# A helical minibinder against shikimate kinase

The target is shikimate kinase from Candidatus Nomurabacteria, and the binder is a 64-residue protein of three helices.

Target sequence: MRKIYYVTGVSGTGKTTVTKELNKRGIFAIDQDSKEYGLCSWKHNKTMRNAKFEYGIGKEFLEANDWYCDIEKLKKILNENEKISFVCGVSANQDEYLNLFDKVFLLQCPLETLVKRIDEREDHQFGKHQSEKEHILNWYKDFPQNLIDKGAIVINNINPINIVVDKILKNIS

Starting binder sequence: MSIKEFLKKTGLSAEELISILLDLADEVARMGKSGEISKDEGFDRIIFLSYLISNVRKVKREQQ

Predicted complex (target, then binder):
């Protein structure tokens, strides 16, 4: 009768904050990106060869590489560690393993700062028309709809972490 | 709304949306390098953009 939950999206404080608060409350949660478990890595999206992320390389890196979860390793860790109740993270292939979890929680991702910084760039055409900016901003706020259509529970991540986790825990029985 | 619905509503191609998301990745990388956001925040945003781009690529393949 073990129940396992997935928390995905991006918080303004990072995914480790949700994991830490759950563990502080005695609920065993793992950070999917933790080196401790080695669940995820950058993989070339055509060859699946390992790639190494370096700060300062954004566009070229994501053009060629995905943040990928090793699904068989995830299954093994969950099977070998019956205390794990939460996995917190995101990966490019997560649609392939969400069915392992009894519920999925989606934290809203703040976008406004990113769009604003793009507007300030002179050497790029993104957002030079107000209507294009508004369309992208509205889409980004609504993009997680595919997860919501699959039954994900949306948690508004503008509150203190204790309230965010309170809301998550209210949705489990 | 779904990616397919968004592309239809805006008139953007999947390729154009991917290009926009890649430009956002460059801004996140710059913000992380400059210290405007922490390295952990930068990493979290980059892996989320990887997820978004992967989903647009799936839609692009389905349309071909």
């Amino acid at each position: 009768m073990r129940k396992i939950y997935y928390v995905t999206g991006v918080s303004g404080t990072g995914k480790t904050t949700v994991t830490k608060e759950l563990n502080k409350r005695g609920i065993f949660a793992i950070d999917q990106d933790s080196k401790e478990y080695g669940l995820c890595s950058w993989k070339h999206n055509k060859t699946m060869r390992n790639a190494k992320f370096e700060y300062g390389i954004g566009k070229e890196f994501l053009e060629a590489n995905d943040w990928y979860c090793d699904i068989e390793k995830l299954k093994k860790i969950l099977n070998e560690n019956e205390k794990i109740s939460f996995v917190c993270g995101v990966s490019a292939n997560q649609d392939e393993y969400l069915n392992l979890f009894d519920k999925v929680f989606l934290l809203q991702c703040p976008l406004e700062t990113l769009v604003k910084r793009i507007d300030e760039r002179e050497d790029h055409q993104f957002g030079k028309h107000q209507s294009e900016k508004e369309h992208i901003l509205n889409w980004y706020k609504d993009f997680p709809q595919n997860l919501i259509d699959k039954g994900a529970i949306v948690i508004n991540n503008i509150n203190p972490i204790n309230i965010v986790v309170d809301k998550i825990l209210k949705n489990i029985s | 709304m779904s990616i397919k619905e968004f592309l239809k509503k805006t008139g953007l191609s999947a390729e154009e949306l991917i290009s926009i998301l890649l430009d956002l990745a460059d801004e996140v990388a710059r913000m992380g390098k400059s210290g405007e956001i922490s390295k952990d925040e930068g990493f979290d945003r980059i892996i989320f953009l990887s997820y978004l781009i992967s989903n647009v690529r799936k839609v692009k393949r389905e349309q071909q």

The site runs from the target's aromatic cluster of W42, F53 and W67, flanked by K59, L62 and E63, to a second patch around I136, W139 and F143. Between them lie the glycine-rich loop beginning at G9 and the segment from V90 to D95. Binder helix 3 spans these features, helix 2 touches both sides of the site, and helix 1 rests near target W139.

All structures and outcomes here are computed predictions, assessed at the interface, and none has been measured. Each design is compared with its parent, the best design up to that point.

## The flanking helices and their neighbours

Think of M1I/L12F/L22F as a predicted downgrade to binding. Binder residue 1 stays marginal, F12 gains packing against target E132, and F22 covers target K59, L62 and E63 as leucine did. Elsewhere, binder Y51 gains a hydrogen bond to target Q94, while binder D23 loses its salt bridge to target K59. No single change can be blamed, and the starting design remains the parent.

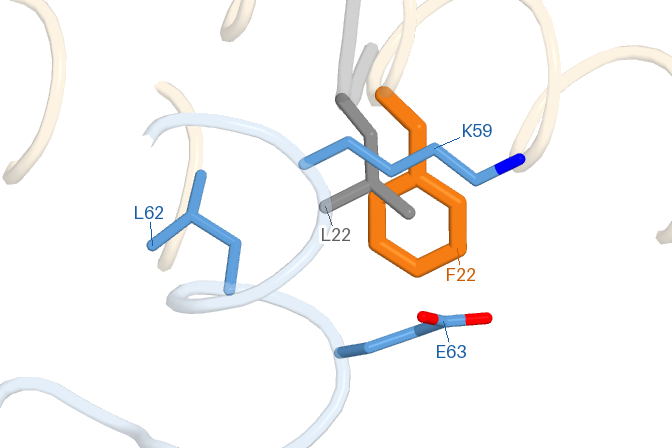
L22F beside target K59, L62 and E63, with the old side chain gray, the new one orange and the target's residues blue. In every panel, a dashed line is a polar contact in that particular model; some don't hold up in repeat predictions, and the text doesn't count them.

With L49K, predicted binding stays about level with the parent. The leucine only grazes target L62, whereas the lysine reaches target Y140 with a hydrogen bond. Binder A25, A29 and F43 lose their respective contacts with target G58, G56 and F53, which may cancel any benefit. The change is not kept.

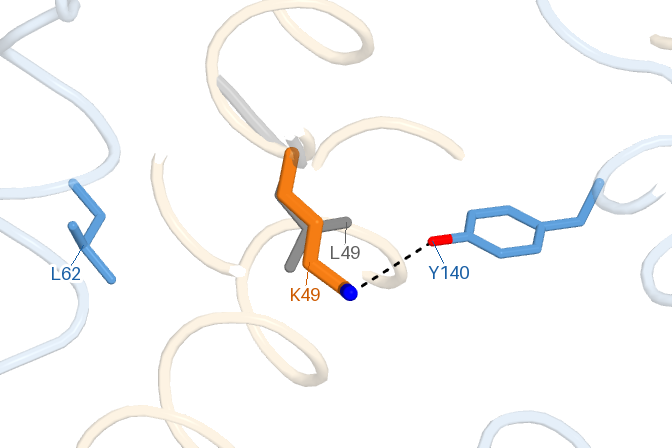
L49K with target L62 and Y140.

In this model, L22M appears to leave the binder worse at binding the target. Methionine still meets target K59 and E63 but no longer L62, and binder F43 trades packing on target W42 for a backbone hydrogen bond to target Y55. Branched leucine probably fits this surface better than a flexible, unbranched chain, and it stays.

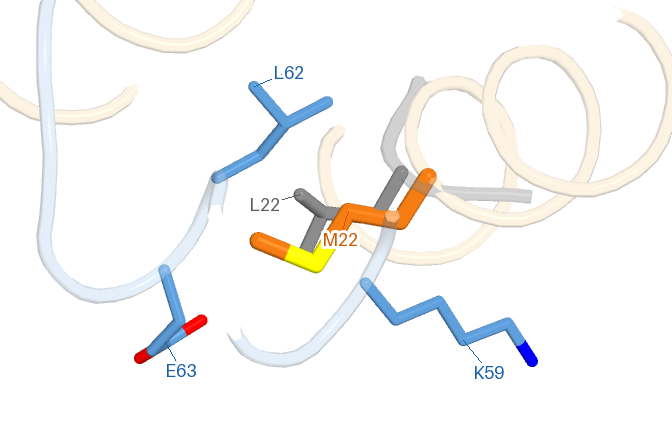
L22M with target K59, L62 and E63.

F6N/L22E/A25L/R57K greatly weakens predicted affinity. The binder cannot be placed reliably, so only the parent's contacts offer clues. There, binder F6 covers target H135, I136 and W139, binder L22 and A25 share target L62, and binder R57 pairs with target D66 while bonding to the backbone of L62 and E63. Making two hydrophobic contacts polar and enlarging a packed alanine could each be harmful. The set is discarded.

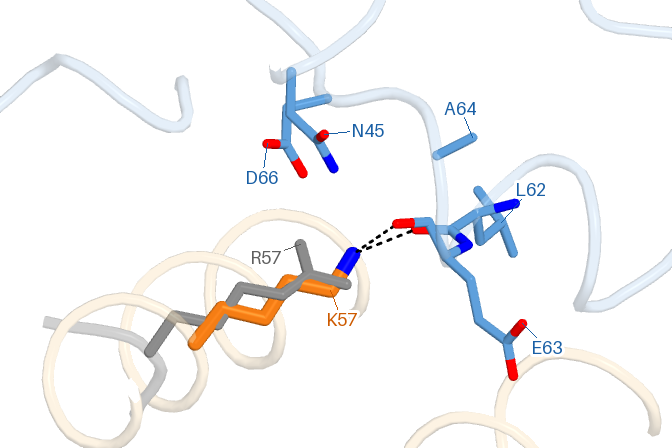
R57K with target N45, L62, E63, A64 and D66.

F6V amounts to a step down in predicted binding. Valine retains target W139 but falls short of H135 and I136, and binder I3 comes away from target F143. Hydrophobicity alone seems insufficient here, since spanning the patch apparently takes the reach of the ring. Phenylalanine is retained.

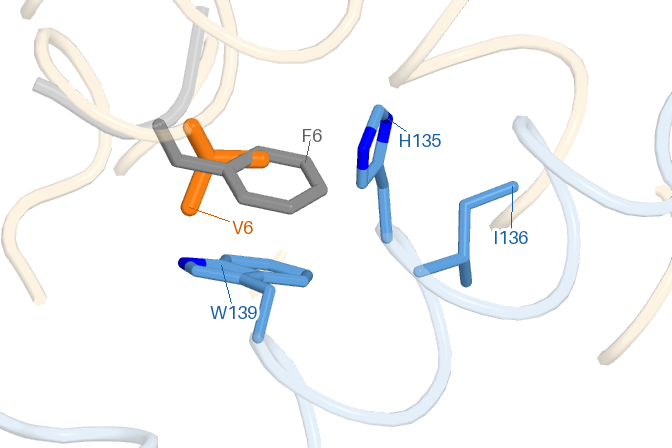
F6V with target H135, I136 and W139.

## The middle of helix 3 and the rim of the site

For Y51K, modelled binding deteriorates sharply relative to the parent. The tyrosine lies against target V90, S91, A92, Q94 and F143, and with lysine no dependable bound arrangement emerges. The likely cause is that a broad ring gives way to a thin chain whose charge is poorly compensated. Tyrosine stays.

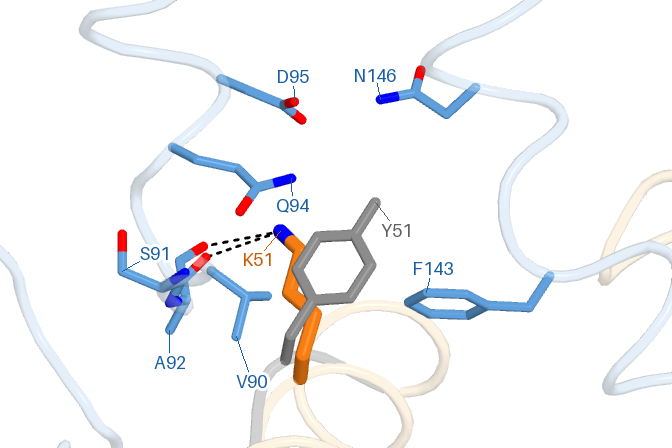
Y51K among target V90, S91, A92, Q94 and F143.

In the model, D40E/I47V/Y51R leaves the binder far worse at binding, and its position on the target is unresolved. In the parent, binder D40 has no stable partner, while binder I47 rests on target W42, W67 and V90. Given Y51K, losing the tyrosine could suffice to explain the result, although shortening residue 47 may contribute. None of these changes is kept.

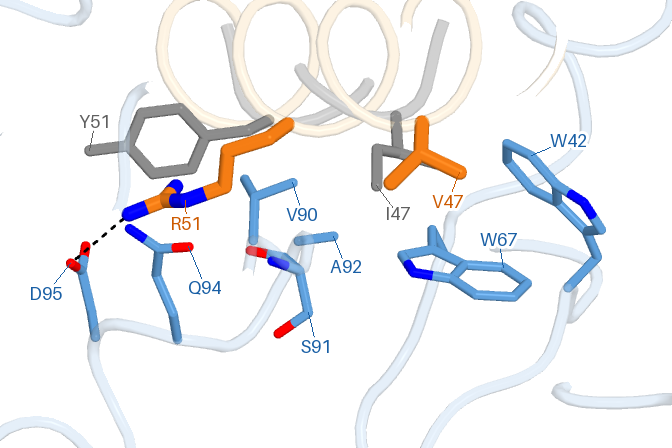
Y51R and I47V with target W42, W67, V90, A92 and Q94.

L12M/D23P/I46M/I53Y leaves predicted affinity roughly as it is. Binder M12 has no lasting contact, P23 gives up the salt bridge to target K59, and M46 holds target W42 and F53 but releases L62. Meanwhile, binder Y53 adds target E63 to its contact with L62, and binder L49 also settles on L62. Gains and losses may balance, and the parent stands.

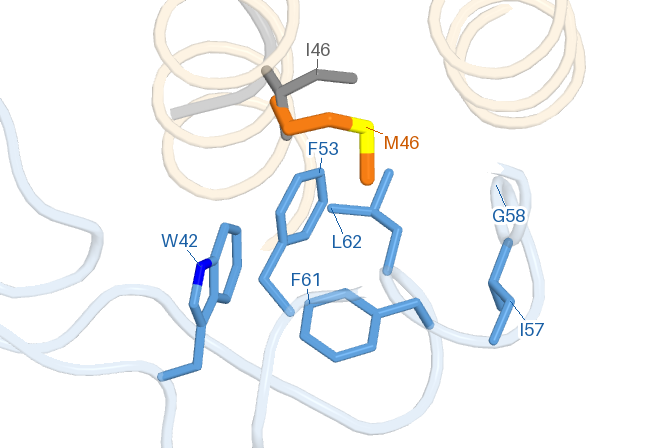
I46M with target W42, F53, F61 and L62.

Think of L22R/E27K/A29P/Y51R as a large predicted downgrade. No trustworthy complex is obtained. The set puts positive charges where the parent touches target K59 and R117, introduces proline into helix 2 opposite target G56, and again removes the tyrosine. Repulsion, helix distortion and lost packing are all plausible but inseparable, and the design is dropped.

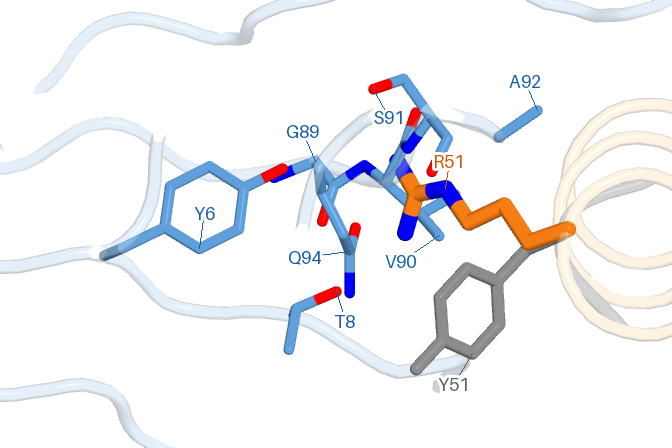
Y51R, laid onto the parent's pose, with target V90, S91, A92 and Q94.

With T10Q/L22M/A29Y/R57V, computed binding deteriorates. Binder Q10 adds a hydrogen bond to target H135, and binder Y29 reaches target Y55. However, V57 cannot reproduce the arginine's salt bridge to target D66 or its backbone bonds, binder A25 leaves target G58 and L62, and binder D26 loses its bond to the target K59 backbone. These losses seem to outweigh the additions, and L22M is already unfavorable alone. The parent is unchanged.

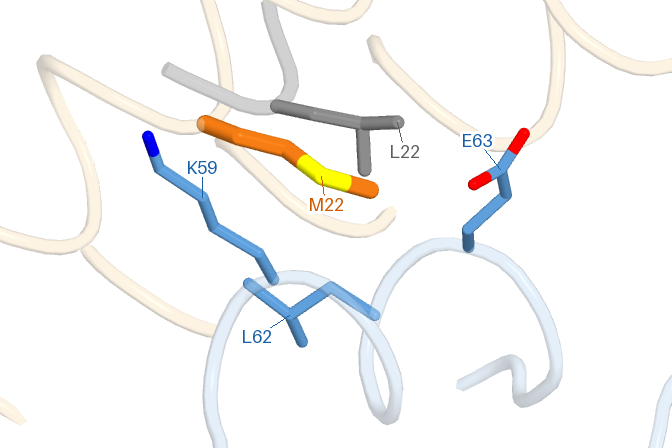
L22M, one change of this set, with target K59, L62 and E63.

## The glycine-rich loop and the aromatic cluster

In this model, F48D appears to make the binder better at binding the target. Phenylalanine lies against target G9, V10, C109 and Y140. Aspartate keeps V10, accepts a hydrogen bond from the target G12 backbone and forms a salt bridge with target K15. Such loops typically cradle phosphate with backbone amides and a lysine, so a carboxylate probably suits this one better than a nonpolar ring. This design becomes the parent.

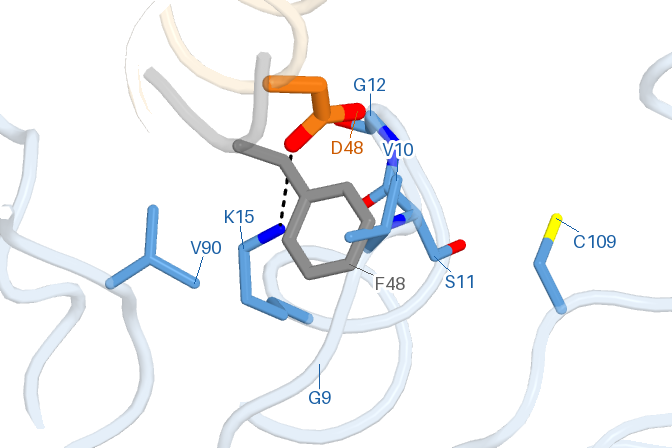
F48D with target G9, V10, S11, G12, K15 and C109.

K33V/R45Y/N55D/R57V substantially weakens expected affinity. Binder Y45 removes a positive charge near target R117 and meets target G12 and L114, while binder V33 rests on target Y55 and binder D55 stays against target F143. Binder V57 forfeits the arginine's bonds to target L62, E63 and D66. That loss, or a new charge against an aromatic ring, may underlie the decline. The set is not adopted.

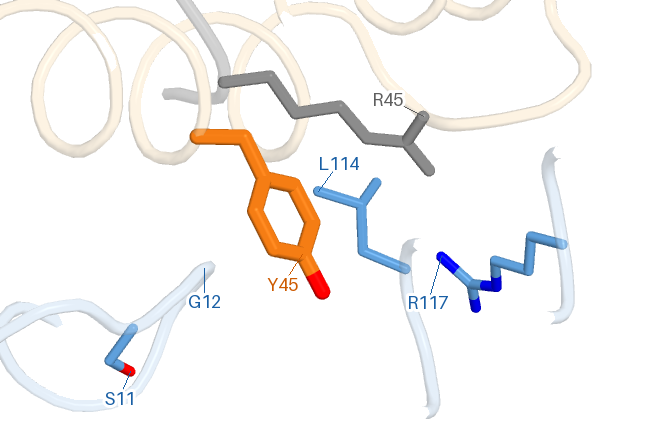
R45Y with target S11, G12, L114 and R117.

D23Q/E27Y/I47L is best read as a downgrade to predicted binding. Binder Q23 loses the salt bridge to target K59, Y27 only brushes target H124 to F126, and L47 keeps the isoleucine's target partners D33, W42 and W67. The contacts do not clearly explain the outcome, since the same bridge disappears without net cost in the design containing D23P. The F48D parent is retained.

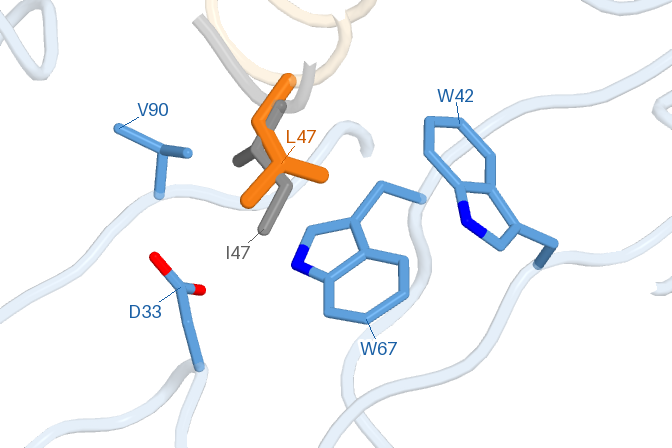
I47L with target D33, W42, W67 and V90.

For K39F/I46A/I47K, predicted binding improves on the parent. Binder K47 preserves the packing against target W42 and W67 and adds a salt bridge to target D33, which suits a hydrocarbon stem ending in a positive charge. Binder F39 touches target F53 as well as Y55, and A46 keeps target W42, F53 and L62 despite its smaller size. Binder D48 also shifts its hydrogen bonding from target G12 to S11. The credit cannot be divided, and all three changes are carried forward.

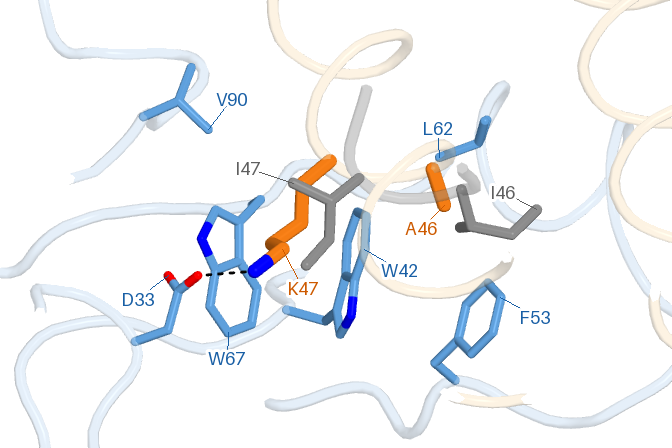
I47K and I46A with target D33, W42, F53, L62 and W67.

As modelled, F43E leaves the binder no better or worse at binding. Glutamate loses the ring's contact with target W67 but still lies against W42 and F53, and it forms a hydrogen bond to W42. That bond may compensate for the reduced packing, so an aromatic residue seems optional here. The parent keeps F43.

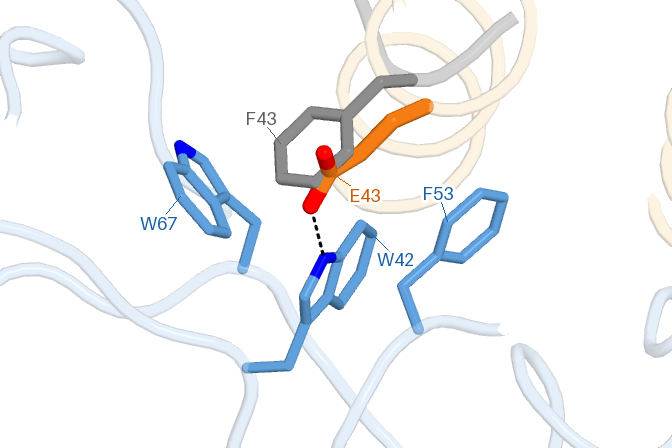
F43E with target W42, F53 and W67.

## Polar contacts along helix 3

I3T/E16Q/R45H/N55Q improves predicted affinity. Binder H45 stays on target L114 and adds a hydrogen bond to target S11. Binder Q55, a methylene longer than the asparagine that only skimmed the surface, bonds to target D95 and N146. Binder T3 keeps target W139, and residue 16 still lacks a stable partner. The new hydrogen bonds are a likely explanation, though no change is isolated. This design becomes the parent.

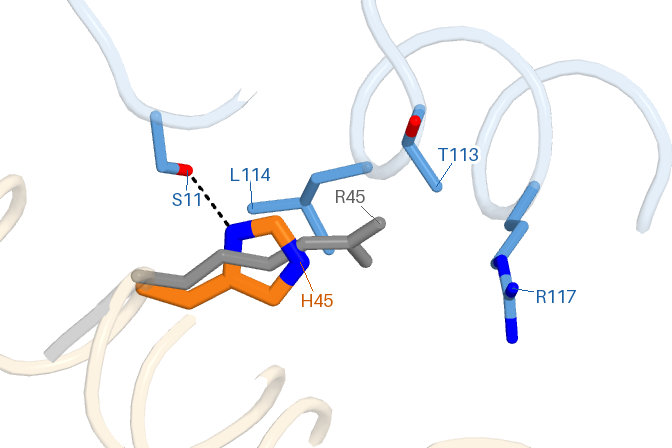
R45H with target S11, T113, L114 and R117.

Think of M1N/F6T/D48E/S50T as a severe downgrade to modelled binding. Binder residue 1 remains peripheral, and T6, like valine earlier, loses target H135 and I136. Binder E48 keeps a bond to the target S11 backbone but loses the bond to its side chain, along with packing on target V10 and F143. Binder T50 adds packing but gives up the serine's bond to the target W67 backbone. Any of these losses could contribute, and the set is discarded.

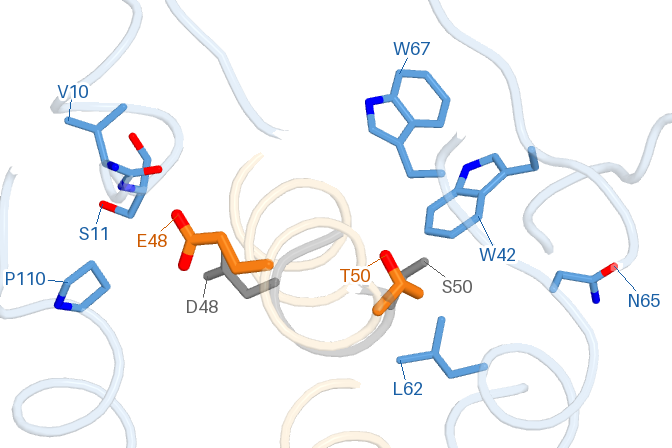
D48E and S50T with target V10, S11, W42, L62, W67 and P110.

With E27D/F43E/D44S, computed binding is essentially unchanged. The shorter binder D27 loses the salt bridge to target R121, and E43 again exchanges target W67 for a hydrogen bond to W42. Binder S44 removes a negative charge near target D33 and makes a backbone hydrogen bond with target S11. Relief of repulsion may offset the lost bridge, and the parent is retained.

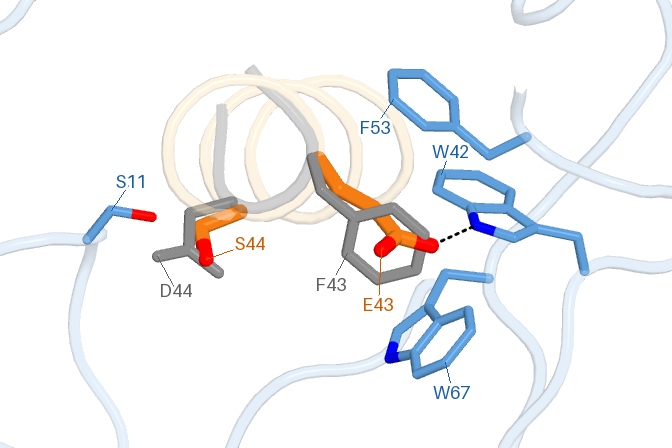
F43E and D44S with target S11, W42, F53 and W67.

## The interface as a whole

The best design combines I3T/E16Q/K39F/R45H/I46A/I47K/F48D/N55Q. It is predicted to bind far better than the starting design, and its interface is modelled with confidence.

Final binder sequence: MSTKEFLKKTGLSAEQLISILLDLADEVARMGKSGEISFDEGFDHAKDLSYLISQVRKVKREQQ

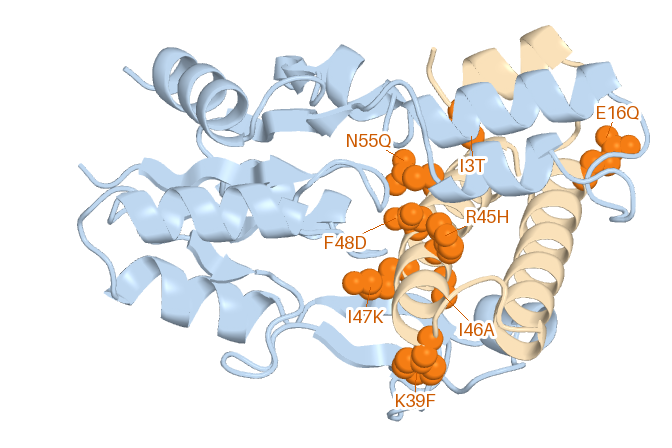
The whole final complex, with the target pale blue, the binder pale orange and the side chains that differ from the start as orange spheres.

The predictions favor a binder whose helix 3 answers the polar groups in the middle of the site. The clearest preference is for aspartate over phenylalanine at position 48, beside the target's glycine-rich loop. With support only from combined changes, they also favor lysine at 47 against target D33, histidine at 45 near target S11, glutamine at 55 reaching target D95 and N146, and phenylalanine at 39 on target F53 and Y55. Position 46 accommodates alanine, and position 43 accepts phenylalanine or glutamate.

Around these contacts, the predictions favor keeping well-fitted packing residues: binder Y51 between target V90 and F143, binder F6 across target H135, I136 and W139, and binder L22 on target L62. Binder R57 and S50, which bond to the target backbone, also seem worth preserving, although neither is tested alone. The changes to avoid are a positive charge in place of Y51, a small side chain at position 6 and replacement of L22, even by another hydrophobic residue.